Student: The target is a molybdopterin-binding protein from Gammaproteobacteria: MESHDATQKKIGLLIIGDEVLSGKRQDKHLVQANSLLRPRGLAISWVRILGDEPRFLTETLKETFASGDIVFSFGGIGATPDDRTRQSAAKALNVPIERHPEAVKEIEAQFGEEAYPQRIHMGEYPQGARIIPNAYNRVPGFSVGDHHFMPGFPMMAKPMMEWVLNTYYAEMTFEPTVEKTIRLKDGQESEWITFMEDFEARFPNLRLFSLPSISSSGERTIELGVEGFEVQAEAGLQVLIAEAEKRQATFEVL
The starting design is a 63-residue minibinder: MRFRLSRRIRRVLRSLLSESYRRLLRRPRPRDGDAGVAAVDRGDSVTVILWSGDNSITLTFPR

Here is the predicted structure of the unmutated complex.
């Protein structure tokens, strides 16, 4: 855990589009990003969800470009007037937007003459960008520094993010951790505080966590768990189970 | 100073918070001040921040 804190950049997700904010769609980008990052021992620190309004997007990107974080951005790079991410990124960096020759080649290969006049703008990126190949429809994403911009369609975005990880971050691979969790029925977290404090002192290499949850039947529960390397996490889980049994709590191992 | 979340914003937050999003906010047992929710009405937008330690989820709702 120490090497992650000392040398590793934080990883954030930027999710762009009114569909998530309106409640019309459940976001799938977080779960997919974790499926790629967790086996590499990497974790997401933040998620920012916003619409496609250019002012807020530009202000957000100014902050994230200044942060030094690795950012995976999803949405806003299509051909419609609501697709403002390319322009907002260039404005946030205070650089011109320019037509990328490799992107033009790919878009022309996909659409032929119908690439013009509108679709070709999907290959216009902030100066200095690199393309992210898109095997699904050949319309690329782009990278500027450690910011990687992909379409909002999960089927496209997942393989494109995997390509970015393999291409630019192959050496950012650490031993992954696991989570081991029990679900407590009707428990009050306050009743467990002393146990949790003793647990943290006893197992400094595990991250103890708790989270309210709703079961499939709608019942309110508390997830109590540990994160760490497999052997230590399993030992920690057995301590959680033993404590739940001592308290005669109703629980299940997840 | 005081801000009340609209019914629409609360509904969106509830529907948005999947297991993956709740897991992002999981952390060592929180002590006072280690986790929370804040909402700021800026006139032309509402920003909602959920945090737990160094981890966060931020939503910006345009008006």
């Amino acid at each position: 855990m120490e090497s992650h804190d000392a040398t590793q950049k934080k990883i954030g997700l930027l999710i762009i589009g009114d569909e998530v904010l309106s409640g019309k769609r459940q976001d799938k980008h977080l779960v997919q990003a974790n499926s790629l990052l967790r086996p590499r021992g990497l974790a997401i620190s933040w998620v920012r969800i916003l619409g496609d309004e250019p002012r807020f997007l530009t202000e957000t990107l100014k902050e994230t470009f200044a942060s030094g974080d690795i950012v995976f951005s999803f949405g806003g790079i299509g051909a419609t007037p609501d697709d403002r991410t390319r322009q907002s990124a260039a404005k946030a960096l205070n650089v011109p937007i320019e037509r990328h020759p490799e992107a033009v080649k790919e878009i022309e290969a996909q659409f032929g003459e119908e690439a013009y006049p509108q679709r070709i703008h999907m290959g216009e990126y902030p100066q200095g960008a690199r393309i992210i190949p898109n095997a699904y429809n050949r319309v690329p994403g782009f990278s500027v520094g450690d910011h990687h911009f992909m379409p909002g369609f999960p089927m496209m975005a997942k393989p494109m993010m995997e390509w970015v990880l393999n291409t630019y971050y192959a050496e950012m691979t650490f031993e992954p951790t696991v989570e081991k969790t029990i679900r407590l029925k009707d428990g009050q977290e306050s009743e467990w505080i002393t146990f949790m404090e003793d647990f943290e002192a006893r197992f400094p290499n595990l991250r103890l966590f708790s989270l309210p949850s709703i079961s499939s039947s709608g019942e309110r529960t508390i997830e109590l768990g540990v994160e760490g390397f497999e052997v230590q996490a399993e030992a920690g889980l057995q301590v959680l189970i033993a404590e739940a049994e001592k308290r005669q709590a109703t629980f299940e191992v997840l | 100073m005081r801000f009340r979340l609209s019914r629409r914003i609360r509904r969106v937050l509830r529907s948005l918070l999947s297991e993956s999003y709740r897991r992002l906010l999981r952390r060592p047992r929180p002590r006072d001040g280690d986790a929370g929710v804040a909402a700021v009405d800026r006139g032309d937008s509402v920003t909602v921040i959920l945090w737990s330690g160094d981890n966060s989820i931020t939503l910006t709702f345009p008006r």
How does it sit?

Tutor: Its third strand pairs with the target's backbone at Ser45, Val47 and Ile49. Its second helix rests against target Leu30 and Val47, and the following loop reaches target Phe209 and nearby glutamates. All structures and outcomes here are computed, so experiments might show something different. Each variant builds on the best design so far, the reference.

Student: Binder Arg26 pairs with target Glu179 and Glu223 and lies against Phe209 and Leu211, while binder Asn55 touches target Ser45. Say whether R26Y with N55Q raises binding.

Tutor: It doesn't; it lowers predicted binding. Tyr26 only grazes target Phe209, and Gln55 hydrogen-bonds to the backbone of target Ile44. The lost salt bridges probably outweigh that bond.

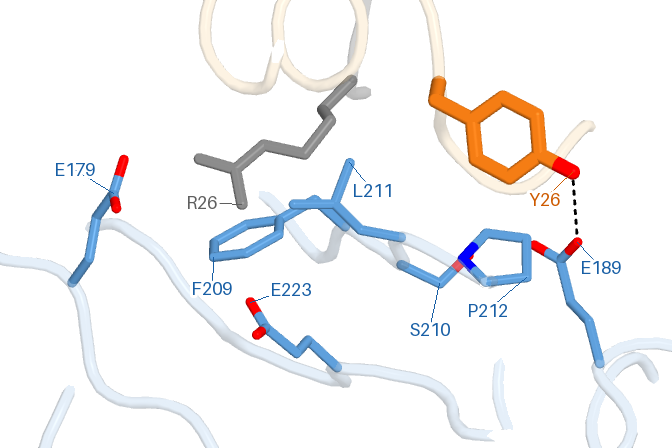
R26Y near target Glu179, Phe209 and Glu223, with the old side chain gray, the new one orange and target residues blue. Here and below, any dashes link polar atoms that lie close in one sampled model; the discussion ignores those that don't recur across predictions.

Student: Binder Arg8 skims target Leu21 and Ser22, and binder Arg22 rests on target Leu211. What does R8V with R22E do to binding?

Tutor: It greatly weakens predicted binding, leaving no reliable placement. Removing positive charge may hurt near the target's glutamates, but either substitution could be responsible.

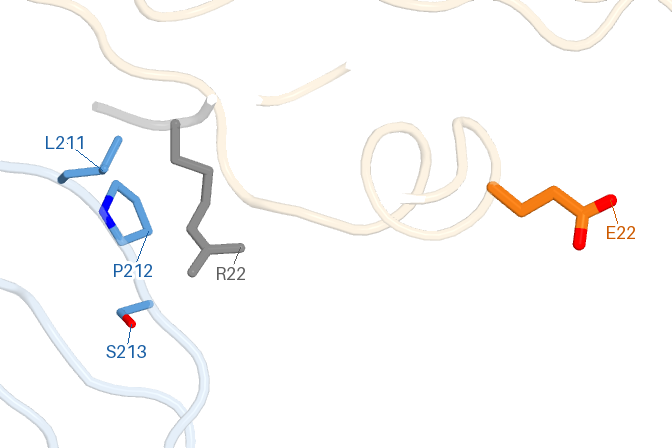
R22E, overlaid on the earlier pose, near target Leu211 and Pro212.

Student: Binder Val12 touches target Leu21, and binder Ser45 touches target Phe56. What's the verdict on V12A with S45R?

Tutor: Favorable: stronger predicted binding, so this becomes the reference. Ala12 still meets Leu21. Arg45 keeps the Phe56 contact and adds a salt bridge to target Glu59, despite target Arg55 nearby. That bridge plausibly explains the gain, though the substitutions come together.

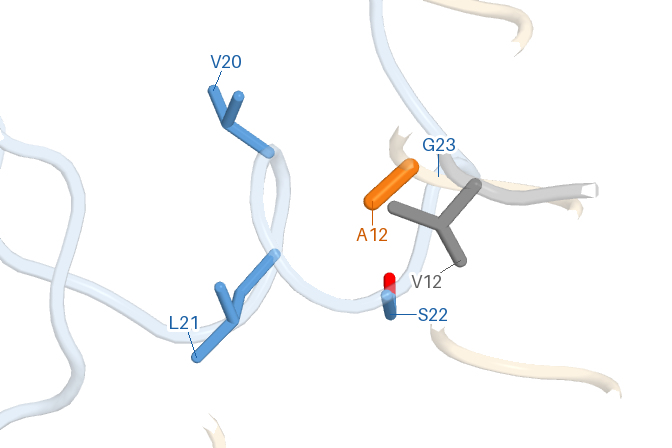
V12A near target Leu21 and Ser22.

Student: Binder Leu24 contacts target Val47, and Arg45 has those new contacts. Is L24F with R45A better, worse or the same as the reference?

Tutor: Far worse in the prediction, with no dependable bound structure. Alanine cannot pair with target Glu59, a possible cause, though this variant alone cannot clear Phe24.

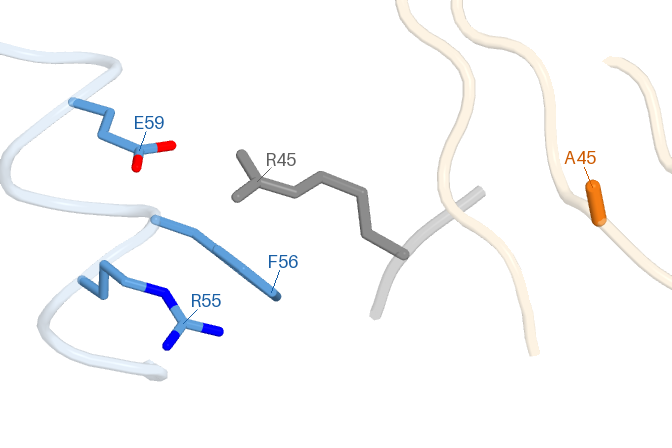
R45A, overlaid on the earlier pose, near target Phe56 and Glu59.

Student: Binder Arg26 now pairs with target Glu179 and Glu227, over Phe209 and Leu211. Would R26I lose grip?

Tutor: Yes, its predicted grip loosens sharply, and its placement becomes uncertain. With tyrosine also losing, this site seems to want a long, positive side chain.

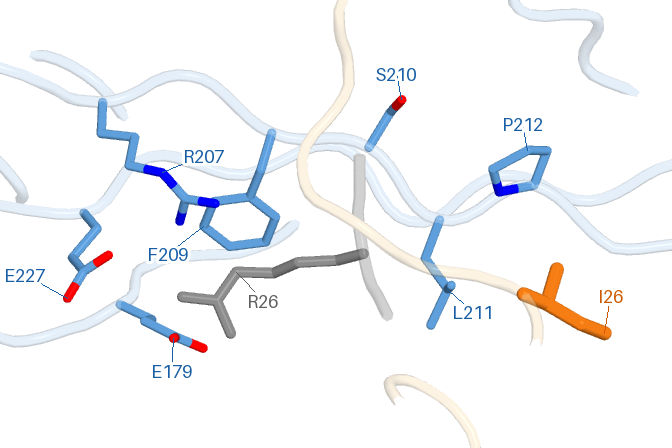
R26I, overlaid on the earlier pose, near target Glu179, Phe209 and Glu227.

Student: Binder Arg27 pairs with target Glu189 and bonds backbone to backbone with Ser210; binder Ile57 brushes target Val47 and Ile49. Say whether R27H with I57L raises binding.

Tutor: It doesn't; predicted binding falls steeply, with no trustworthy fit. Histidine is shorter and mostly neutral, so it may forfeit the salt bridge, although Leu57 could contribute.

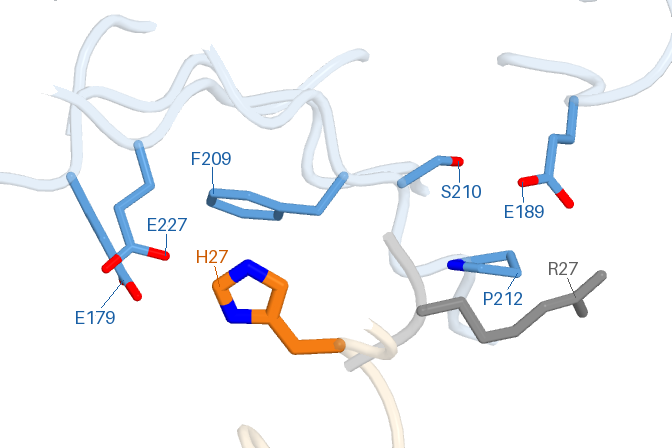
R27H near target Glu189 and Ser210.

Student: What does R22Q with R27Y do, given binder Arg22 on target Leu211 and binder Arg27 at target Glu189?

Tutor: It weakens modelled binding severely, and the contacts cannot be read reliably. Both substitutions remove positive charge near an acidic surface, which may be the reason.

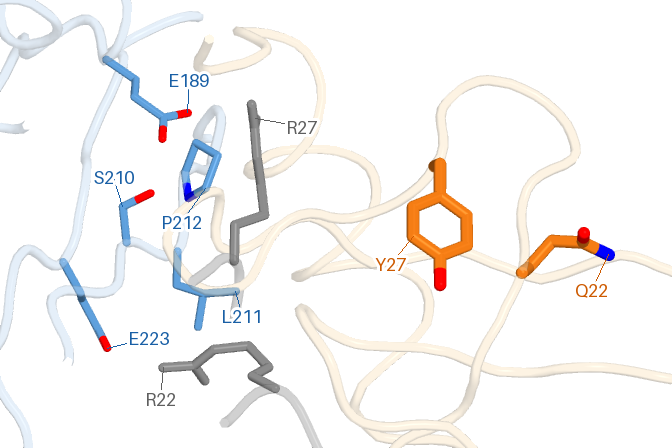
R27Y and R22Q, overlaid on the earlier pose, near target Glu189 and Leu211.

Student: Binder Arg45 meets target Phe56 and Glu59, while binder Ile57 hardly reaches the target strand. What's the verdict on R45T with I57A?

Tutor: Unfavorable: much weaker predicted binding, with no settled position. Threonine cannot make the Glu59 salt bridge, and Ala57 might also loosen the binder's own fold.

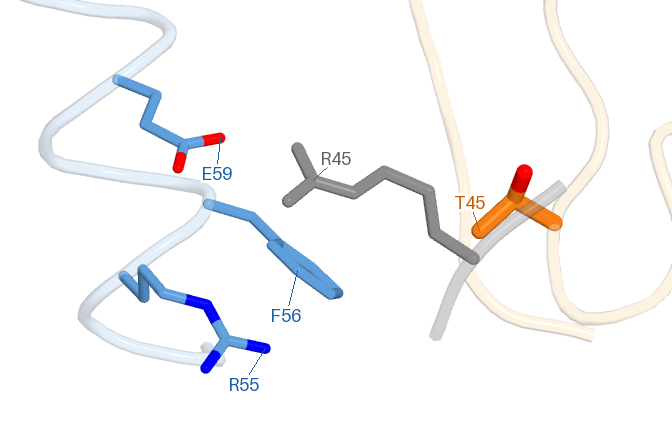
R45T, overlaid on the earlier pose, near target Phe56 and Glu59.

Student: Binder Arg23 pairs with target Glu179 and Glu223, and binder Arg27 with target Glu189. Is R23A with R27E better, worse or the same?

Tutor: Much worse, as computed, and no convincing complex emerges. Removing both arginines and adding an acid probably trades attraction for repulsion.

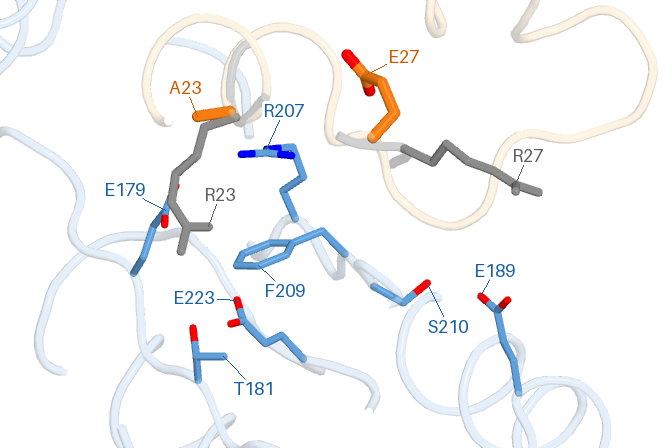
R27E and R23A near target Glu179, Glu189 and Glu223.

Student: Binder Tyr21 hydrogen-bonds to target Asp27 and nestles against Leu30, Val47 and Ile49. Would Y21N lose grip?

Tutor: Yes, its expected grip loosens drastically, leaving no clear arrangement. Asparagine is presumably too small and polar to replace the ring on this hydrophobic patch.

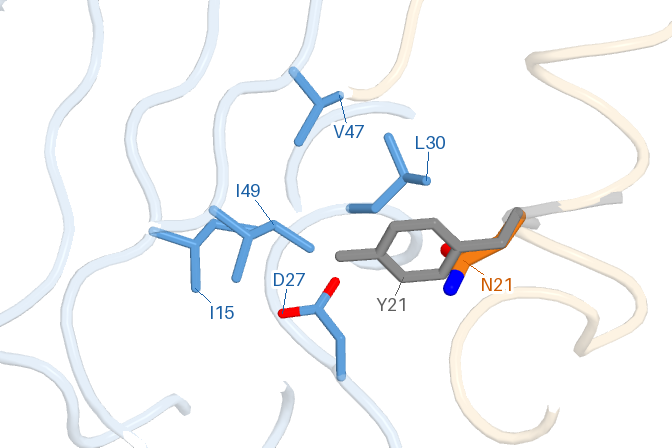
Y21N, overlaid on the earlier pose, near target Asp27, Leu30, Val47 and Ile49.

Student: Binder Pro28 only grazes target Arg207 and Leu208. Say whether P28L raises binding.

Tutor: It does in the prediction, and Leu28 joins the reference. It lies against target Arg207. Its longer reach probably improves packing, and removing proline may also let the loop adjust.

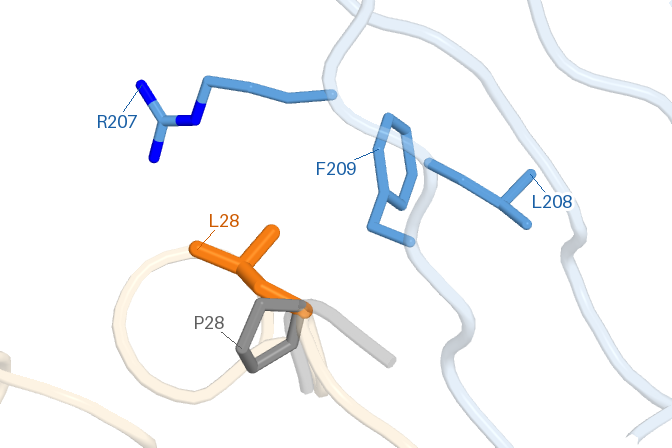
P28L near target Arg207, Leu208 and Phe209.

Student: Binder Ile57 skims target Val47 and Ile49, and binder Thr60 pairs with the latter's backbone. What does I57V with T60Y do?

Tutor: Nothing notable; predicted binding holds steady, and the reference stays. Val57 meets target Val47, while Tyr60 keeps the backbone bond and touches target Arg48, Leu50 and Phe56. Binder Asp44 loses its contacts with target Arg55 and Phe56, perhaps cancelling those gains.

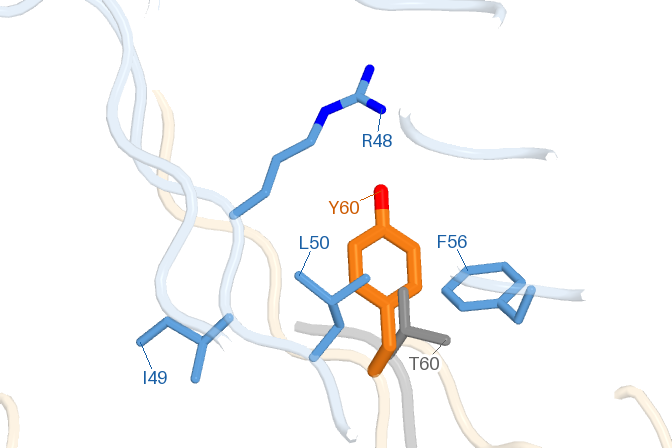
T60Y near target Arg48, Leu50 and Phe56.

Student: Binder Leu24 touches target Ile44 and Val47, and binder Asn55 touches target Ser45. What's the verdict on L24F with N55R?

Tutor: Favorable: stronger computed binding, and both enter the reference. Phe24 keeps those contacts and adds target Leu30, while the binder's Arg55 only brushes target Ile44 and Ser45. Fuller hydrophobic packing is a likely reason, though the added charge may help. It also suggests that R45A drove the earlier loss alongside L24F.

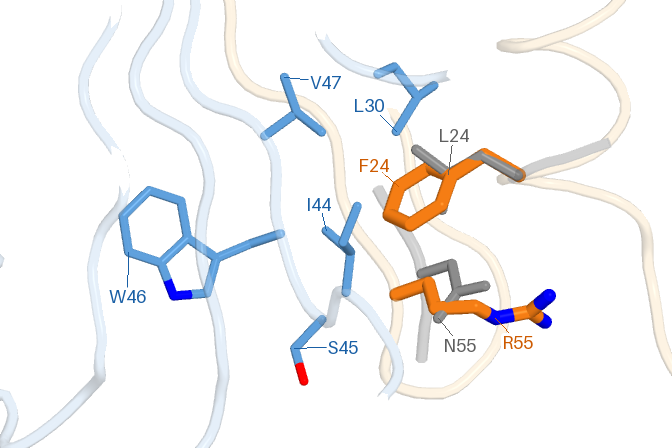
L24F and N55R near target Leu30, Ile44, Ser45 and Val47.

Student: Binder Arg27 now just skims target Leu208 through Ser210, and binder Ser56 makes backbone bonds with target Ser45 and Val47. Is R27I with S56A better, worse or the same?

Tutor: Worse, by prediction. Ala56 keeps those bonds, and Ile27 makes little contact. Binder Leu28 slips off target Arg207, and binder Arg29 loses its backbone bond to target Leu208, so a disturbed loop may be responsible.

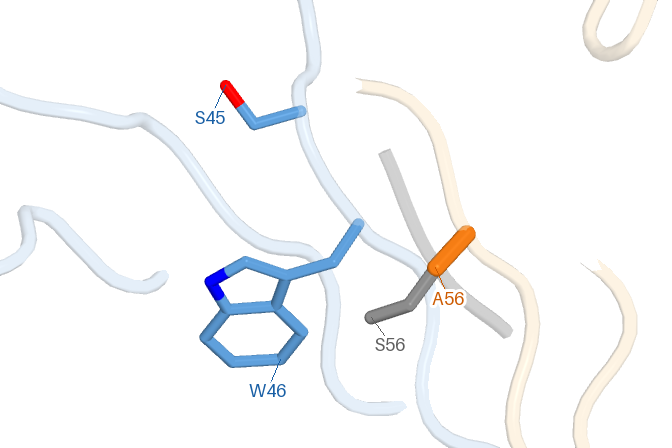
S56A near target Ser45 and Trp46.

Student: Binder Ser20 lightly touches target Leu30 and Val31, and binder Pro30's backbone hydrogen-bonds to target Arg207. Would S20A with P30A lose grip?

Tutor: Yes, its modelled grip loosens greatly, with no reliable placement. The contacts don't explain this, since alanine could make the same backbone bond. Proline's rigidity might matter.

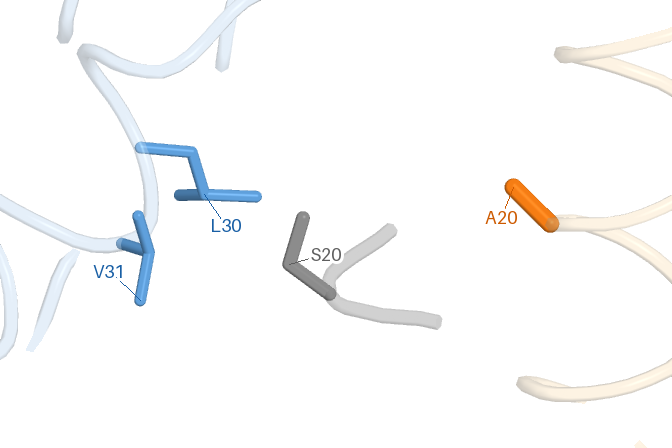
S20A, overlaid on the earlier pose, near target Leu30 and Val31.

Student: Binder Leu59 sits against target Leu21 and Ile49. Say whether L59Y raises binding.

Tutor: It doesn't; it lowers predicted binding. Tyr59 touches the same residues, but binder Tyr21 loses contact with target Val47. The bulkier ring may crowd this patch.

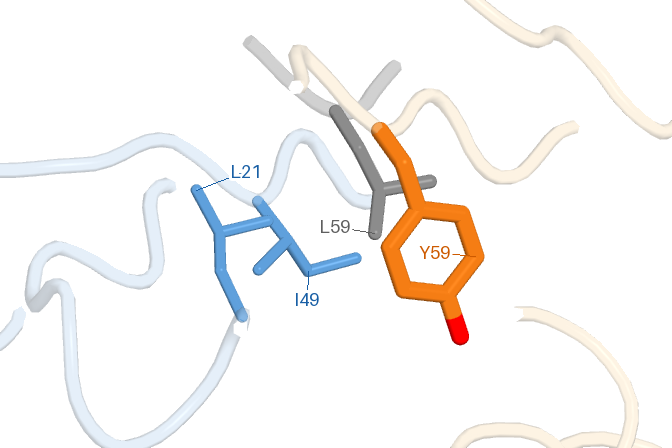
L59Y near target Leu21 and Ile49.

Student: Binder Arg23 meets target Leu211 and pairs with Glu223; binder Phe61 rests on target Leu21. What does R23G with F61P do?

Tutor: It weakens predicted binding greatly. Gly23 loses the salt bridge and scarcely reaches Leu211, while Pro61 only grazes Leu21. Glycine may also destabilize the helix, and proline the strand; their effects cannot be separated here.

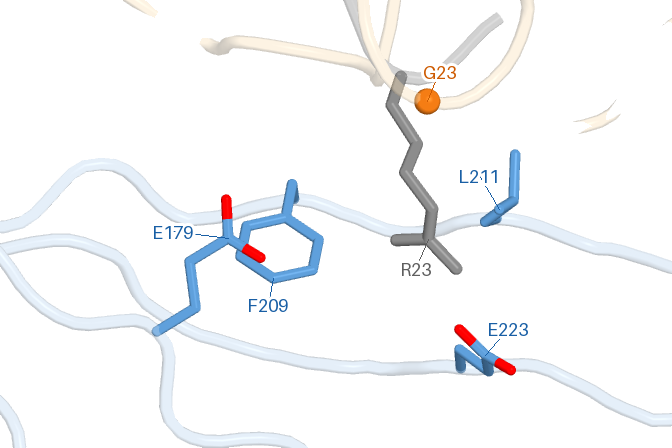
R23G near target Leu211 and Glu223.

Student: Binder Asp44 pairs with target Arg55 and touches Phe56. What's the verdict on D44N?

Tutor: Unfavorable: weaker predicted binding. Asn44 still touches target Phe56 but loses the salt bridge. The side chains are similar in size, so charge probably makes the difference.

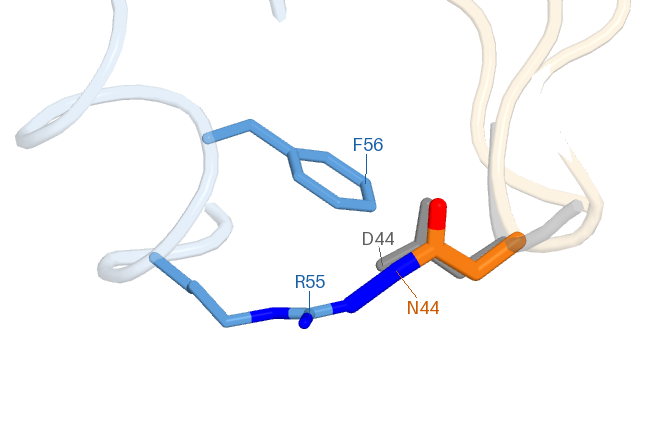
D44N near target Arg55 and Phe56.

Student: Which design comes out best overall?

Tutor: The one carrying V12A, L24F, P28L, S45R and N55R. It is predicted to bind far better than the start, with a confidently modelled interface.
Its sequence is: MRFRLSRRIRRALRSLLSESYRRFLRRLRPRDGDAGVAAVDRGDRVTVILWSGDRSITLTFPR

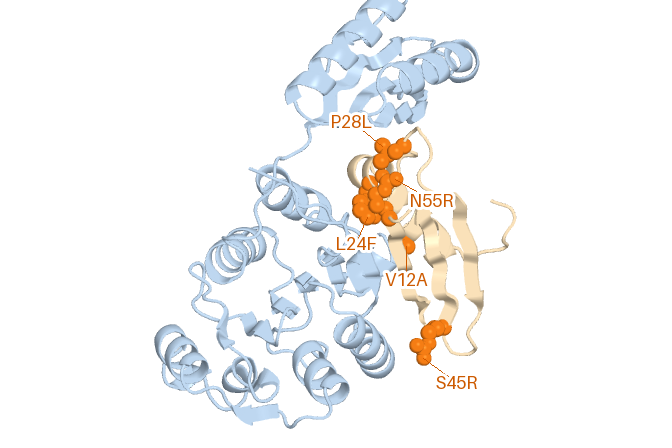
The final complex, with the target pale blue, the binder pale orange and side chains that differ from the start as orange spheres.

Student: What does this target want from a binder?

Tutor: The predictions favor backbone pairing through binder Ser56, Thr58 and Thr60, with hydrophobic packing alongside: aromatic Tyr21 and Phe24 over target Leu30 and Val47, and binder Leu59 and Phe61 on target Leu21. In the binder's loop, they favor Leu28 against target Arg207, with Arg29 and Pro30 retained.

They also favor matched charges. Binder Arg23, Arg26 and Arg29 face target glutamates, while binder Asp44 and Arg45 pair with target Arg55 and Glu59. The evidence is cleanest at binder positions 21, 26, 28, 44 and 59, where substitutions stand alone.

They disfavor stripping arginines from the acidic side of the interface, neutralizing Asp44, shrinking Tyr21 or enlarging Leu59 to tyrosine. Glycine in the contact helix and proline in the pairing strand also look risky.